Client: The target is a DUF3276 family protein from Actinomycetes: MAAEFELGDYILVQDGKTFEIFRRMSSESIRYHVAFLGVDVKPRGDEFRVRLGARNGDDQILGGVRLSMDPEQFARFREFMALAIAARDRTDAA

The starting minibinder is: MKDYYREQRKKDREYLRLFKERFEKRFPKFELMPERFDPKEGYSFDVIHDEPISEEEIEEAKKFLRKVVREILGEDVKIEVEAKKLPR

Predicted starting complex, target first:
């Protein structure tokens, strides 16, 4: 069961324990196991700046992508990301 | 078509699911994580484990994965494999 989130040229996919990031027009993609996935969100004025990538200990994120979202886009992103976070929590508890 | 690679990624996920199912049936203590695929560079996989694993176990898993990929794709494909411990 895969869920998708679209933002401009980016498509994010959550499929089981795999989180995939790619651009519509690029032949390359990046995949993270949810256990290694990091998410950082910083509000900036009327937008949210989001960093997705490999987590490295305490809040450090390596590689990945940086996204900018308005509040409506961010609300939909949060709903989508809840799937990845839930999968990560299940993995952490197992 | 502005979503060309979206359809490719769906097809890729089908193959990756098949690799994962075969691999994890043989090595139930491991998880197979496909990290990257590039037609020119081949597949990059992580073998994810929770307990310490020996070099012999890693090499056995890599050998089996190469066999699985060859059987499913019908050709030899370049494969890189890395073992990674779950962050606990």
């Amino acid at each position: 069961m895969a869920a998708e989130f679209e933002l401009g040229d980016y498509i994010l996919v959550q499929d089981g324990k795999t989180f995939e990031i790619f651009r519509r027009m690029s032949s390359e993609s990046i995949r993270y196991h949810v256990a290694f996935l990091g998410v950082d969100v910083k509000p900036r004025g009327d937008e949210f700046r989001v960093r997705l990538g490999a987590r490295n200990g305490d809040d450090q994120i390596l590689g990945g992508v940086r996204l900018s979202m308005d509040p409506e886009q961010f609300a939909r992103f949060r709903e989508f990301m809840a799937l990845a976070i839930a999968a990560r929590d299940r993995t952490d508890a197992a | 078509m502005k979503d060309y690679y979206r359809e490719q990624r769906k097809k890729d996920r089908e193959y990756l699911r098949l690799f994962k199912e075969r691999f994890e049936k043989r090595f139930p203590k491991f998880e197979l994580m496909p990290e990257r695929f590039d037609p020119k560079e081949g597949y990059s996989f992580d073998v994810i484990h929770d307990e310490p694993i020996s070099e012999e176990e890693i090499e056995e898993a890599k050998k089996f994965l190469r066999k699985v990929v060859r059987e499913i794709l019908g050709e030899d494909v370049k494969i890189e494999v890395e073992a990674k411990k779950l962050p606990r």

Consultant: All structures and binding outcomes here are computed predictions, untested by experiment.

Client: True or false: the binder mutant K2W/R9W binds about as well as the starting design.

Consultant: True, as predicted, so the starting design stays. Binder Arg9, in the first helix, forms a salt bridge with target Glu20 and hydrogen bonds along target Ser27 to Ser29. Trp9 trades these for packing against target Ile11 and Phe22, while binder Trp2 finds no lasting contact. New backbone hydrogen bonds from the binder's first strand to target Ser29 and Arg31 may offset the losses.

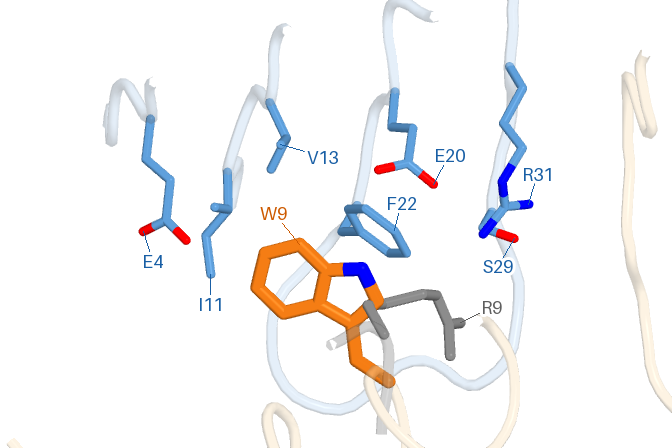
R9W near target Glu20 and Phe22, with the old side chain gray, the new one orange and target residues blue. Here and below, any dashes link polar atoms that lie close in one sampled model; some don't hold up in repeat predictions, and the text doesn't count them.

Client: How would you characterise the impact of Y5W/Q8R on the bound state?

Consultant: It is predicted to be stabilised, and this becomes the best design so far. The pose shifts: binder Tyr5 lies against target Met25 to Ser27, whereas Trp5 covers target Glu4, Ile11, Val13 and Phe22. That largely hydrophobic patch plausibly suits the broad indole ring. Binder Arg8 adds hydrogen bonds to the backbone of target Arg23 and Ser26, where Gln8 has no stable partner. Binder Arg9 also gains a salt bridge to target Asp15. Either mutation could contribute.

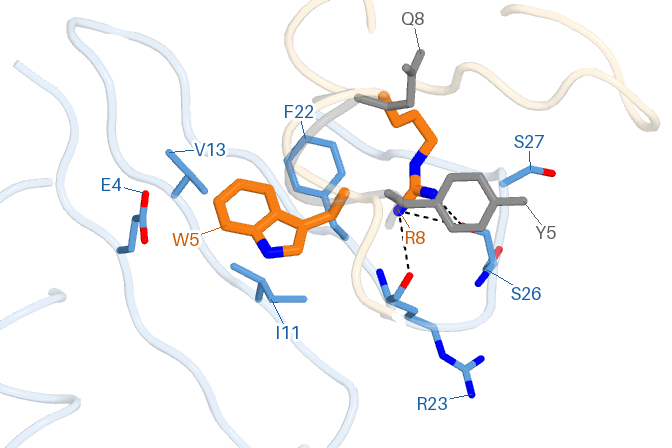
Y5W/Q8R with target Ile11, Val13, Phe22, Arg23 and Ser26.

Client: Should R8D/F37N be avoided?

Consultant: Yes, predicted binding drops. The short binder Asp8 loses the arginine's hydrogen bonds. Binder Asn37 keeps the backbone pairing with target Ser29 and adds hydrogen bonds to target Ser29 and Arg31, but binder Asp12 loses its own bond to that serine. The new polar contacts apparently fail to repay the losses.

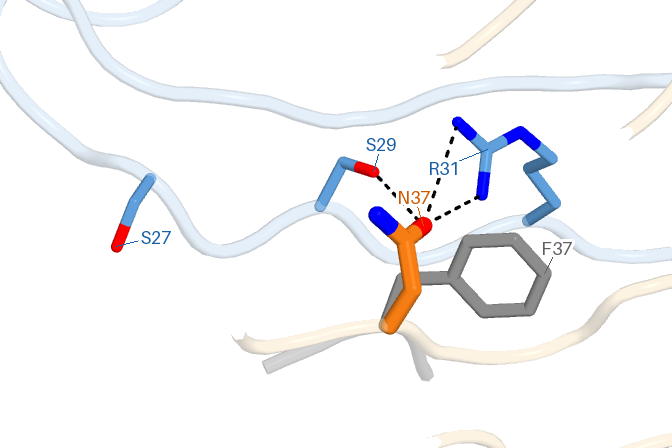
F37N with target Ser27, Ser29 and Arg31.

Client: Is complex formation favoured or disfavoured by R8L/D38H?

Consultant: Disfavoured in the model. Binder Leu8 has no side-chain hydrogen bond donor and only grazes target Ser27. Replacing binder Asp38 removes a like charge beside target Glu28, but His38 also gives up the contact there. Any relief from repulsion seems outweighed, especially as binder Trp5 slips off target Glu4 and Val13.

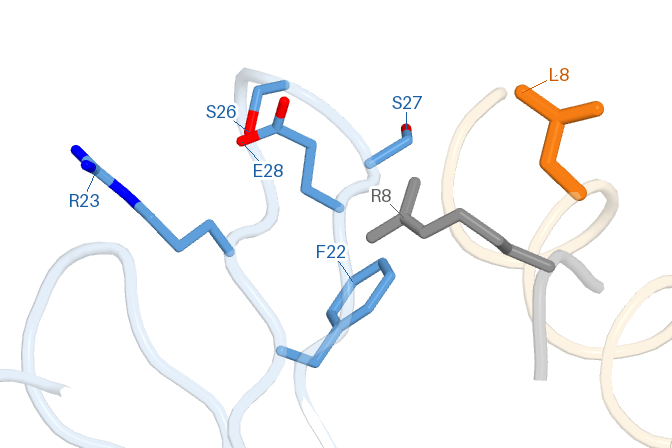
R8L with target Arg23, Ser26 and Ser27.

Client: Does P34E/D38Y lose or gain affinity relative to the best design so far?

Consultant: It loses predicted affinity. Binder position 34 only brushes target Arg31 either way, and binder Tyr38 still rests on target Glu28, so the local contacts explain little. Binder Trp5 again loses target Glu4 and Val13, which suggests an indirect effect on how the helix sits.

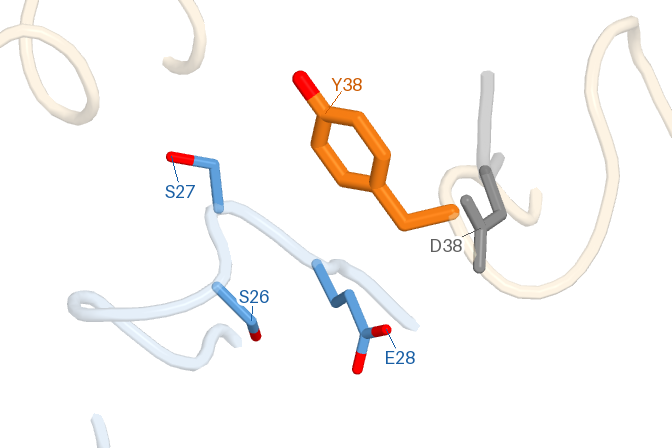
D38Y with target Ser26, Ser27 and Glu28.

Client: True or false: R8E/R36Y and the best design so far bind about equally.

Consultant: False; the mutant is predicted to bind far worse. Binder Arg36, on the first strand, forms a salt bridge with target Glu28 and leans on target Ile30. Tyr36 offers only a hydrogen bond to that glutamate, and binder Glu8 loses its hold on the target backbone. Removing two positive charges and adding a negative one probably suits this acidic neighbourhood poorly.

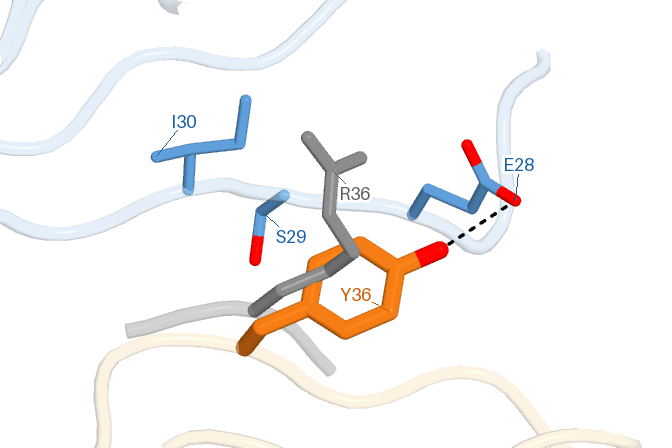
R36Y with target Glu28, Ser29 and Ile30.

Client: What does R8Q/M33Q/K40E do to the bound state?

Consultant: Its predicted stability is about the same, so the mutations are not kept. Binder Gln8 finds alternative backbone hydrogen bonds, to target Ser27 and Glu28. Binder Met33 lies against target Thr18 and Arg31 to His33; Gln33 retains the histidine contact and hydrogen bonds to the threonine. These look like even trades. Binder position 40 has no consistent contact in either form.

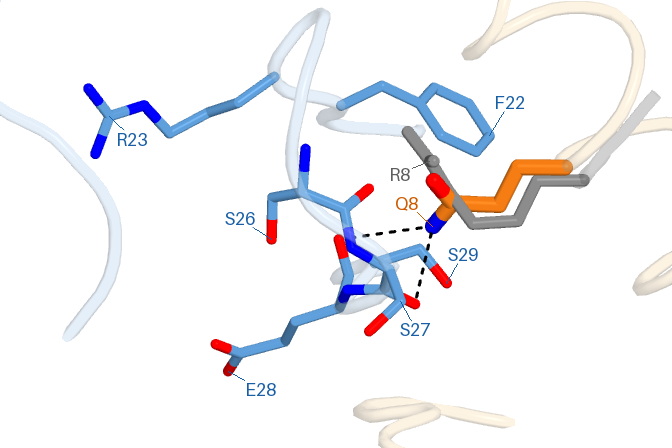
R8Q with target Phe22, Ser27 and Glu28.

Client: Should I avoid R8P/L16I/E35A?

Consultant: Not necessarily; it is predicted to be neutral, though it is not carried forward. Binder Pro8 loses the arginine's contacts, while binder Ile16 settles against target Arg31, which Leu16 hardly reaches. The two changes may cancel. Binder Ala35 keeps its hydrogen bond to target Arg31, since that bond joins the backbones.

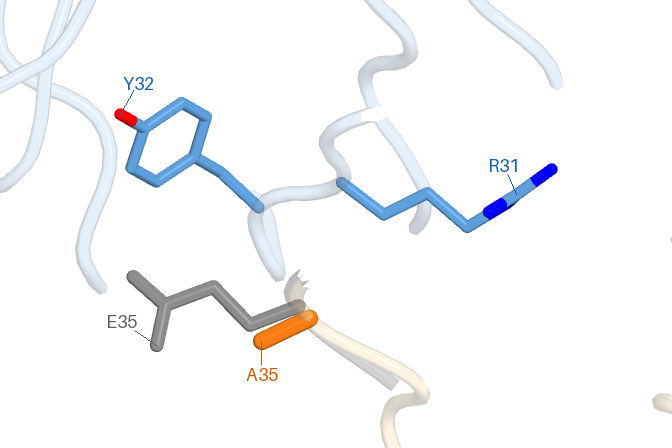
E35A with target Arg31 and Tyr32.

Client: Does D3L/D12H/I48V favour or disfavour the complex?

Consultant: The prediction is that it disfavours it. Binder His12 keeps the hydrogen bond to target Ser29 but loses Asp12's salt bridge and packing with target Arg31. On the binder's second strand, the smaller Val48 still reaches target Phe36 but no longer target His33. Either loss could matter, and binder Leu3 adds only a glancing contact with target Arg24.

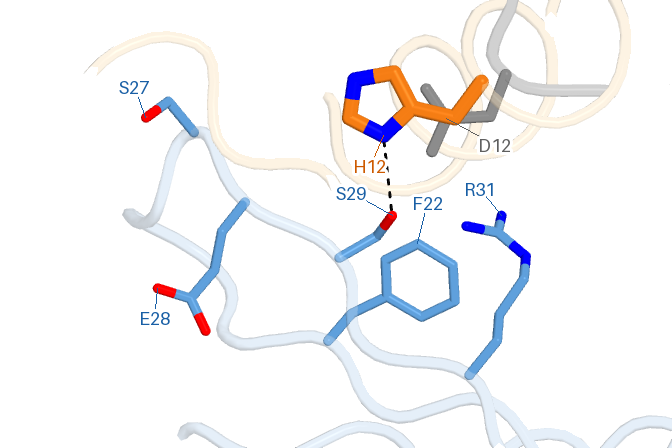
D12H with target Ser29 and Arg31.

Client: Is affinity gained or lost with R6Y/E35F?

Consultant: Lost, according to the model. Binder Tyr6 exchanges a salt bridge with target Glu4 for a hydrogen bond and settles on target Ile11 and Phe22. Binder Trp5 moves off target Glu4, Ile11 and Val13 towards target Met25 to Ser27, so the two rings may compete for one patch. Binder Phe35 simply preserves the backbone bond.

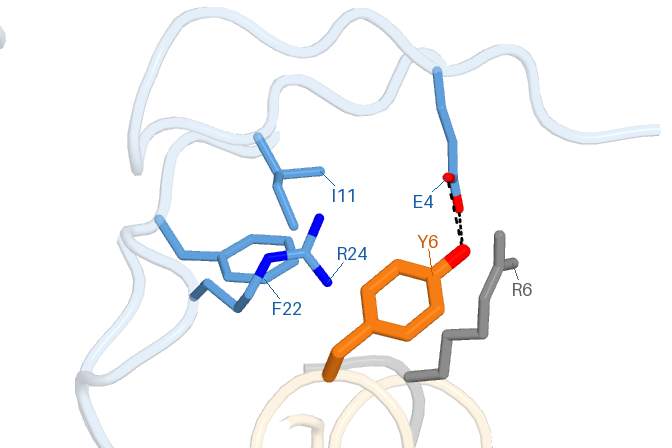
R6Y with target Glu4, Ile11 and Phe22.

Client: Suppose I claim that R9L/L86Q leaves binding about unchanged. True or false?

Consultant: False; predicted binding is far worse. The mutations remove binder Arg9, with its salt bridges to target Asp15 and Glu20, and binder Leu86, which rests on target Phe36. The mutant cannot be placed reliably on the target, so its contacts are unknown. Losing the charge is a plausible cause, but the earlier Trp9 mutant tolerates that in the starting design, and position 86 may share the blame.

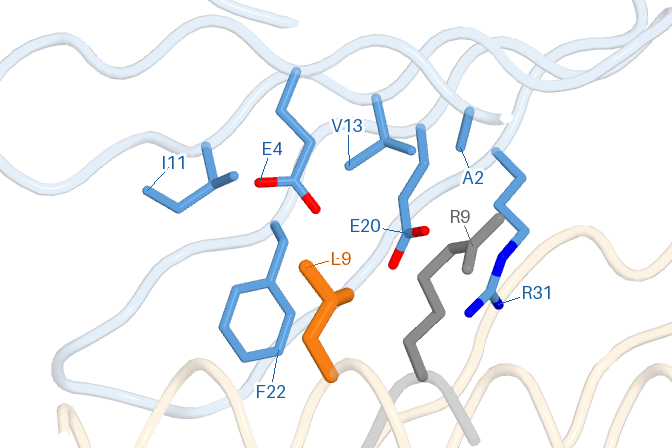
R9L with target Val13, Glu20 and Phe22.

Client: How does D3E/W5Y affect the bound state?

Consultant: It is predicted to be destabilised. Binder Tyr5 hydrogen bonds to target Glu4 and touches target Ile11 and Phe22, but misses target Val13. Binder position 3 has no persistent contact before or after, so the likeliest explanation is that tryptophan covers this patch more fully.

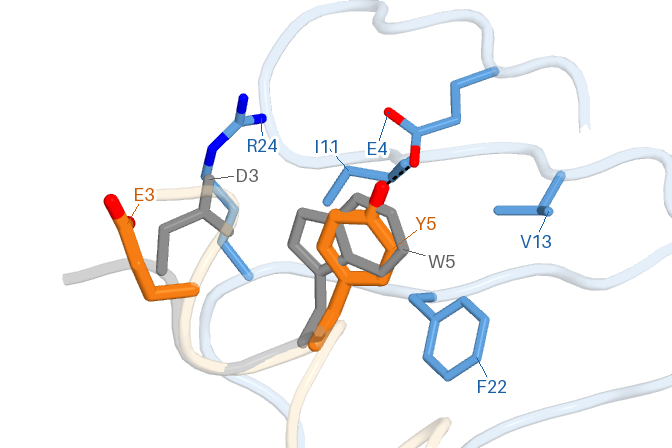
D3E/W5Y with target Glu4, Ile11, Val13, Phe22 and Arg24.

Client: Is L16I/E35K one to avoid?

Consultant: No, it boosts predicted binding and becomes the best design so far. Binder Ile16 again sits against target Arg31, and binder Lys35 maintains the backbone bond to that residue, although binder Arg13 loses its salt bridge to target Asp15. The closer packing may help, as may a more positive charge facing an acidic target. Ile16 also occurs in a neutral mutant, so it cannot take sole credit.

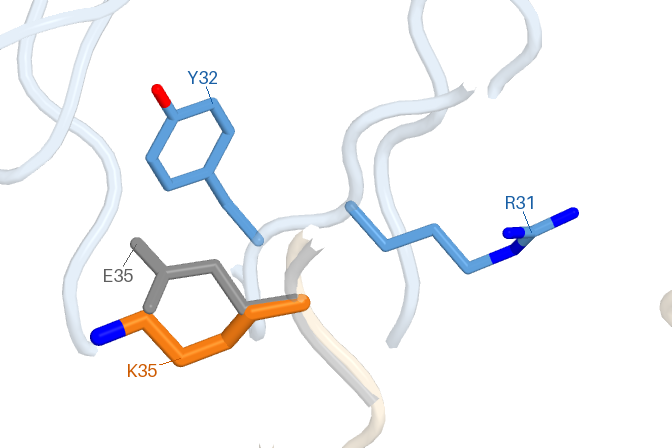
E35K with target Arg31 and Tyr32.

Client: Is complex formation favoured or disfavoured by adding M33N/P34A/F37M?

Consultant: Favoured in the prediction, and all three mutations are carried forward. Binder Asn33 replaces methionine's broad packing with a hydrogen bond to the backbone of target Arg31. Binder Ala34 still hardly meets the target, and binder Met37 keeps the backbone pairing with target Ser29. Binder Asp38 gains a hydrogen bond to target Ser27, and binder Arg13 regains target Asp15. Removing proline might let the strand pair more comfortably, but the individual effects are unresolved.

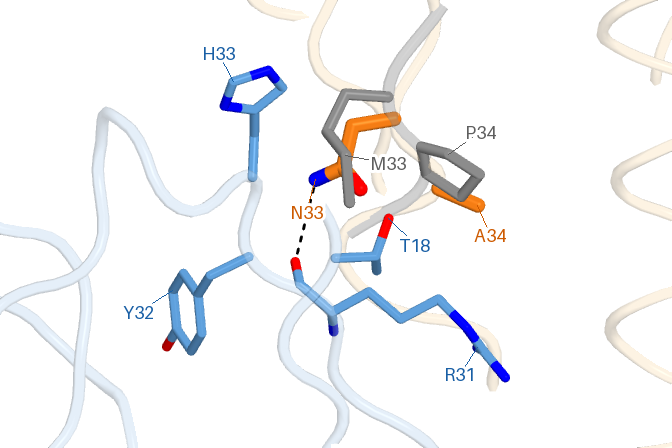
M33N/P34A with target Thr18, Arg31, Tyr32 and His33.

Client: Does W5K/R36Y/D38Q gain or lose affinity against that design?

Consultant: It is predicted to lose a great deal. Binder Lys5 leaves the hydrophobic patch for target Met25 and Ser26, and binder Arg9 loses its salt bridge to target Asp15. Binder Tyr36 and Gln38 both hydrogen bond to target Glu28, apparently without compensating. The missing indole is a likely cause, though R36Y also appears in another mutant with a large drop.

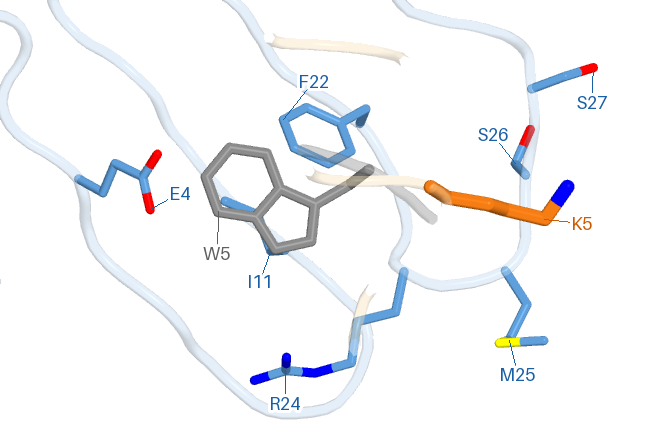
W5K with target Ile11, Phe22, Met25 and Ser26.

Client: True or false: R17A/L18E binds about as well as the best design so far.

Consultant: True, as modelled, and the mutations are not kept. Neither of these binder helix positions engages the target steadily before or after, which fits the lack of effect.

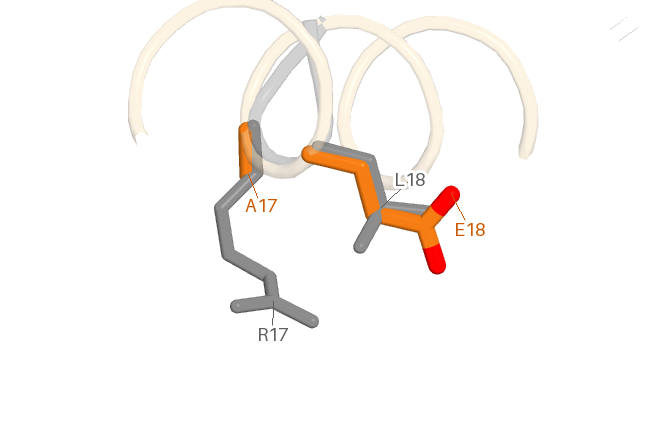
R17A/L18E, with no target residue close enough to be drawn.

Client: Which design is best overall?

Consultant: The one combining Y5W/Q8R, L16I/E35K and M33N/P34A/F37M. It is predicted to bind far better than the start, with a confidently modelled interface: MKDYWRERRKKDREYIRLFKERFEKRFPKFELNAKRMDPKEGYSFDVIHDEPISEEEIEEAKKFLRKVVREILGEDVKIEVEAKKLPR

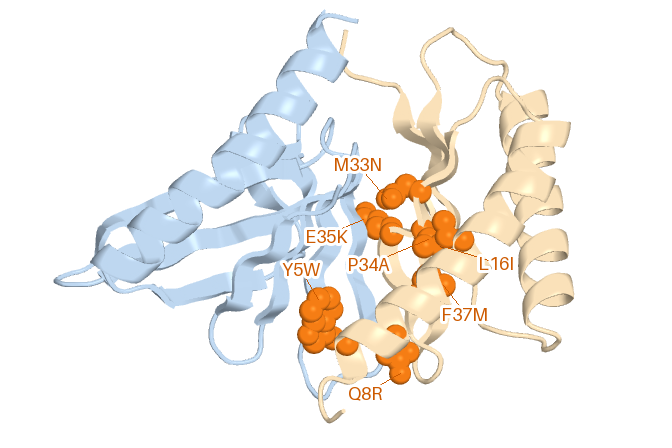
The whole final complex, with the target pale blue, the binder pale orange and side chains that differ from the start as orange spheres.

Client: What does this target want from a binder?

Consultant: On the binder's first helix, the predictions favour a large aromatic, Trp5, over target Ile11, Val13 and Phe22. Complementary charges accompany it: binder Arg6, Arg9 and Arg13 face the acidic target residues Glu4, Asp15 and Glu20, while binder Asp12 pairs with target Arg31 and Ile16 packs alongside. Binder position 8 suits a hydrogen bond donor such as arginine or glutamine, although one mutant tolerates proline.

They also favour a strand whose backbone pairs with target Arg31 and Ser29 through binder positions 35 and 37. That pairing survives varied side chains, and the best combination has Asn33, Ala34, Lys35 and Met37. Hydrophobic binder residues Ile48, Leu86 and Pro87 complete the interface around target Phe36.

The predictions argue against tyrosine or lysine at binder position 5, a competing aromatic at 6 and an acid at 8. Mutants carrying Leu9, or replacing binder Asp12, Arg36 or Asp38, also fare worse. Every mutant combines changes, so each single-position preference remains an inference.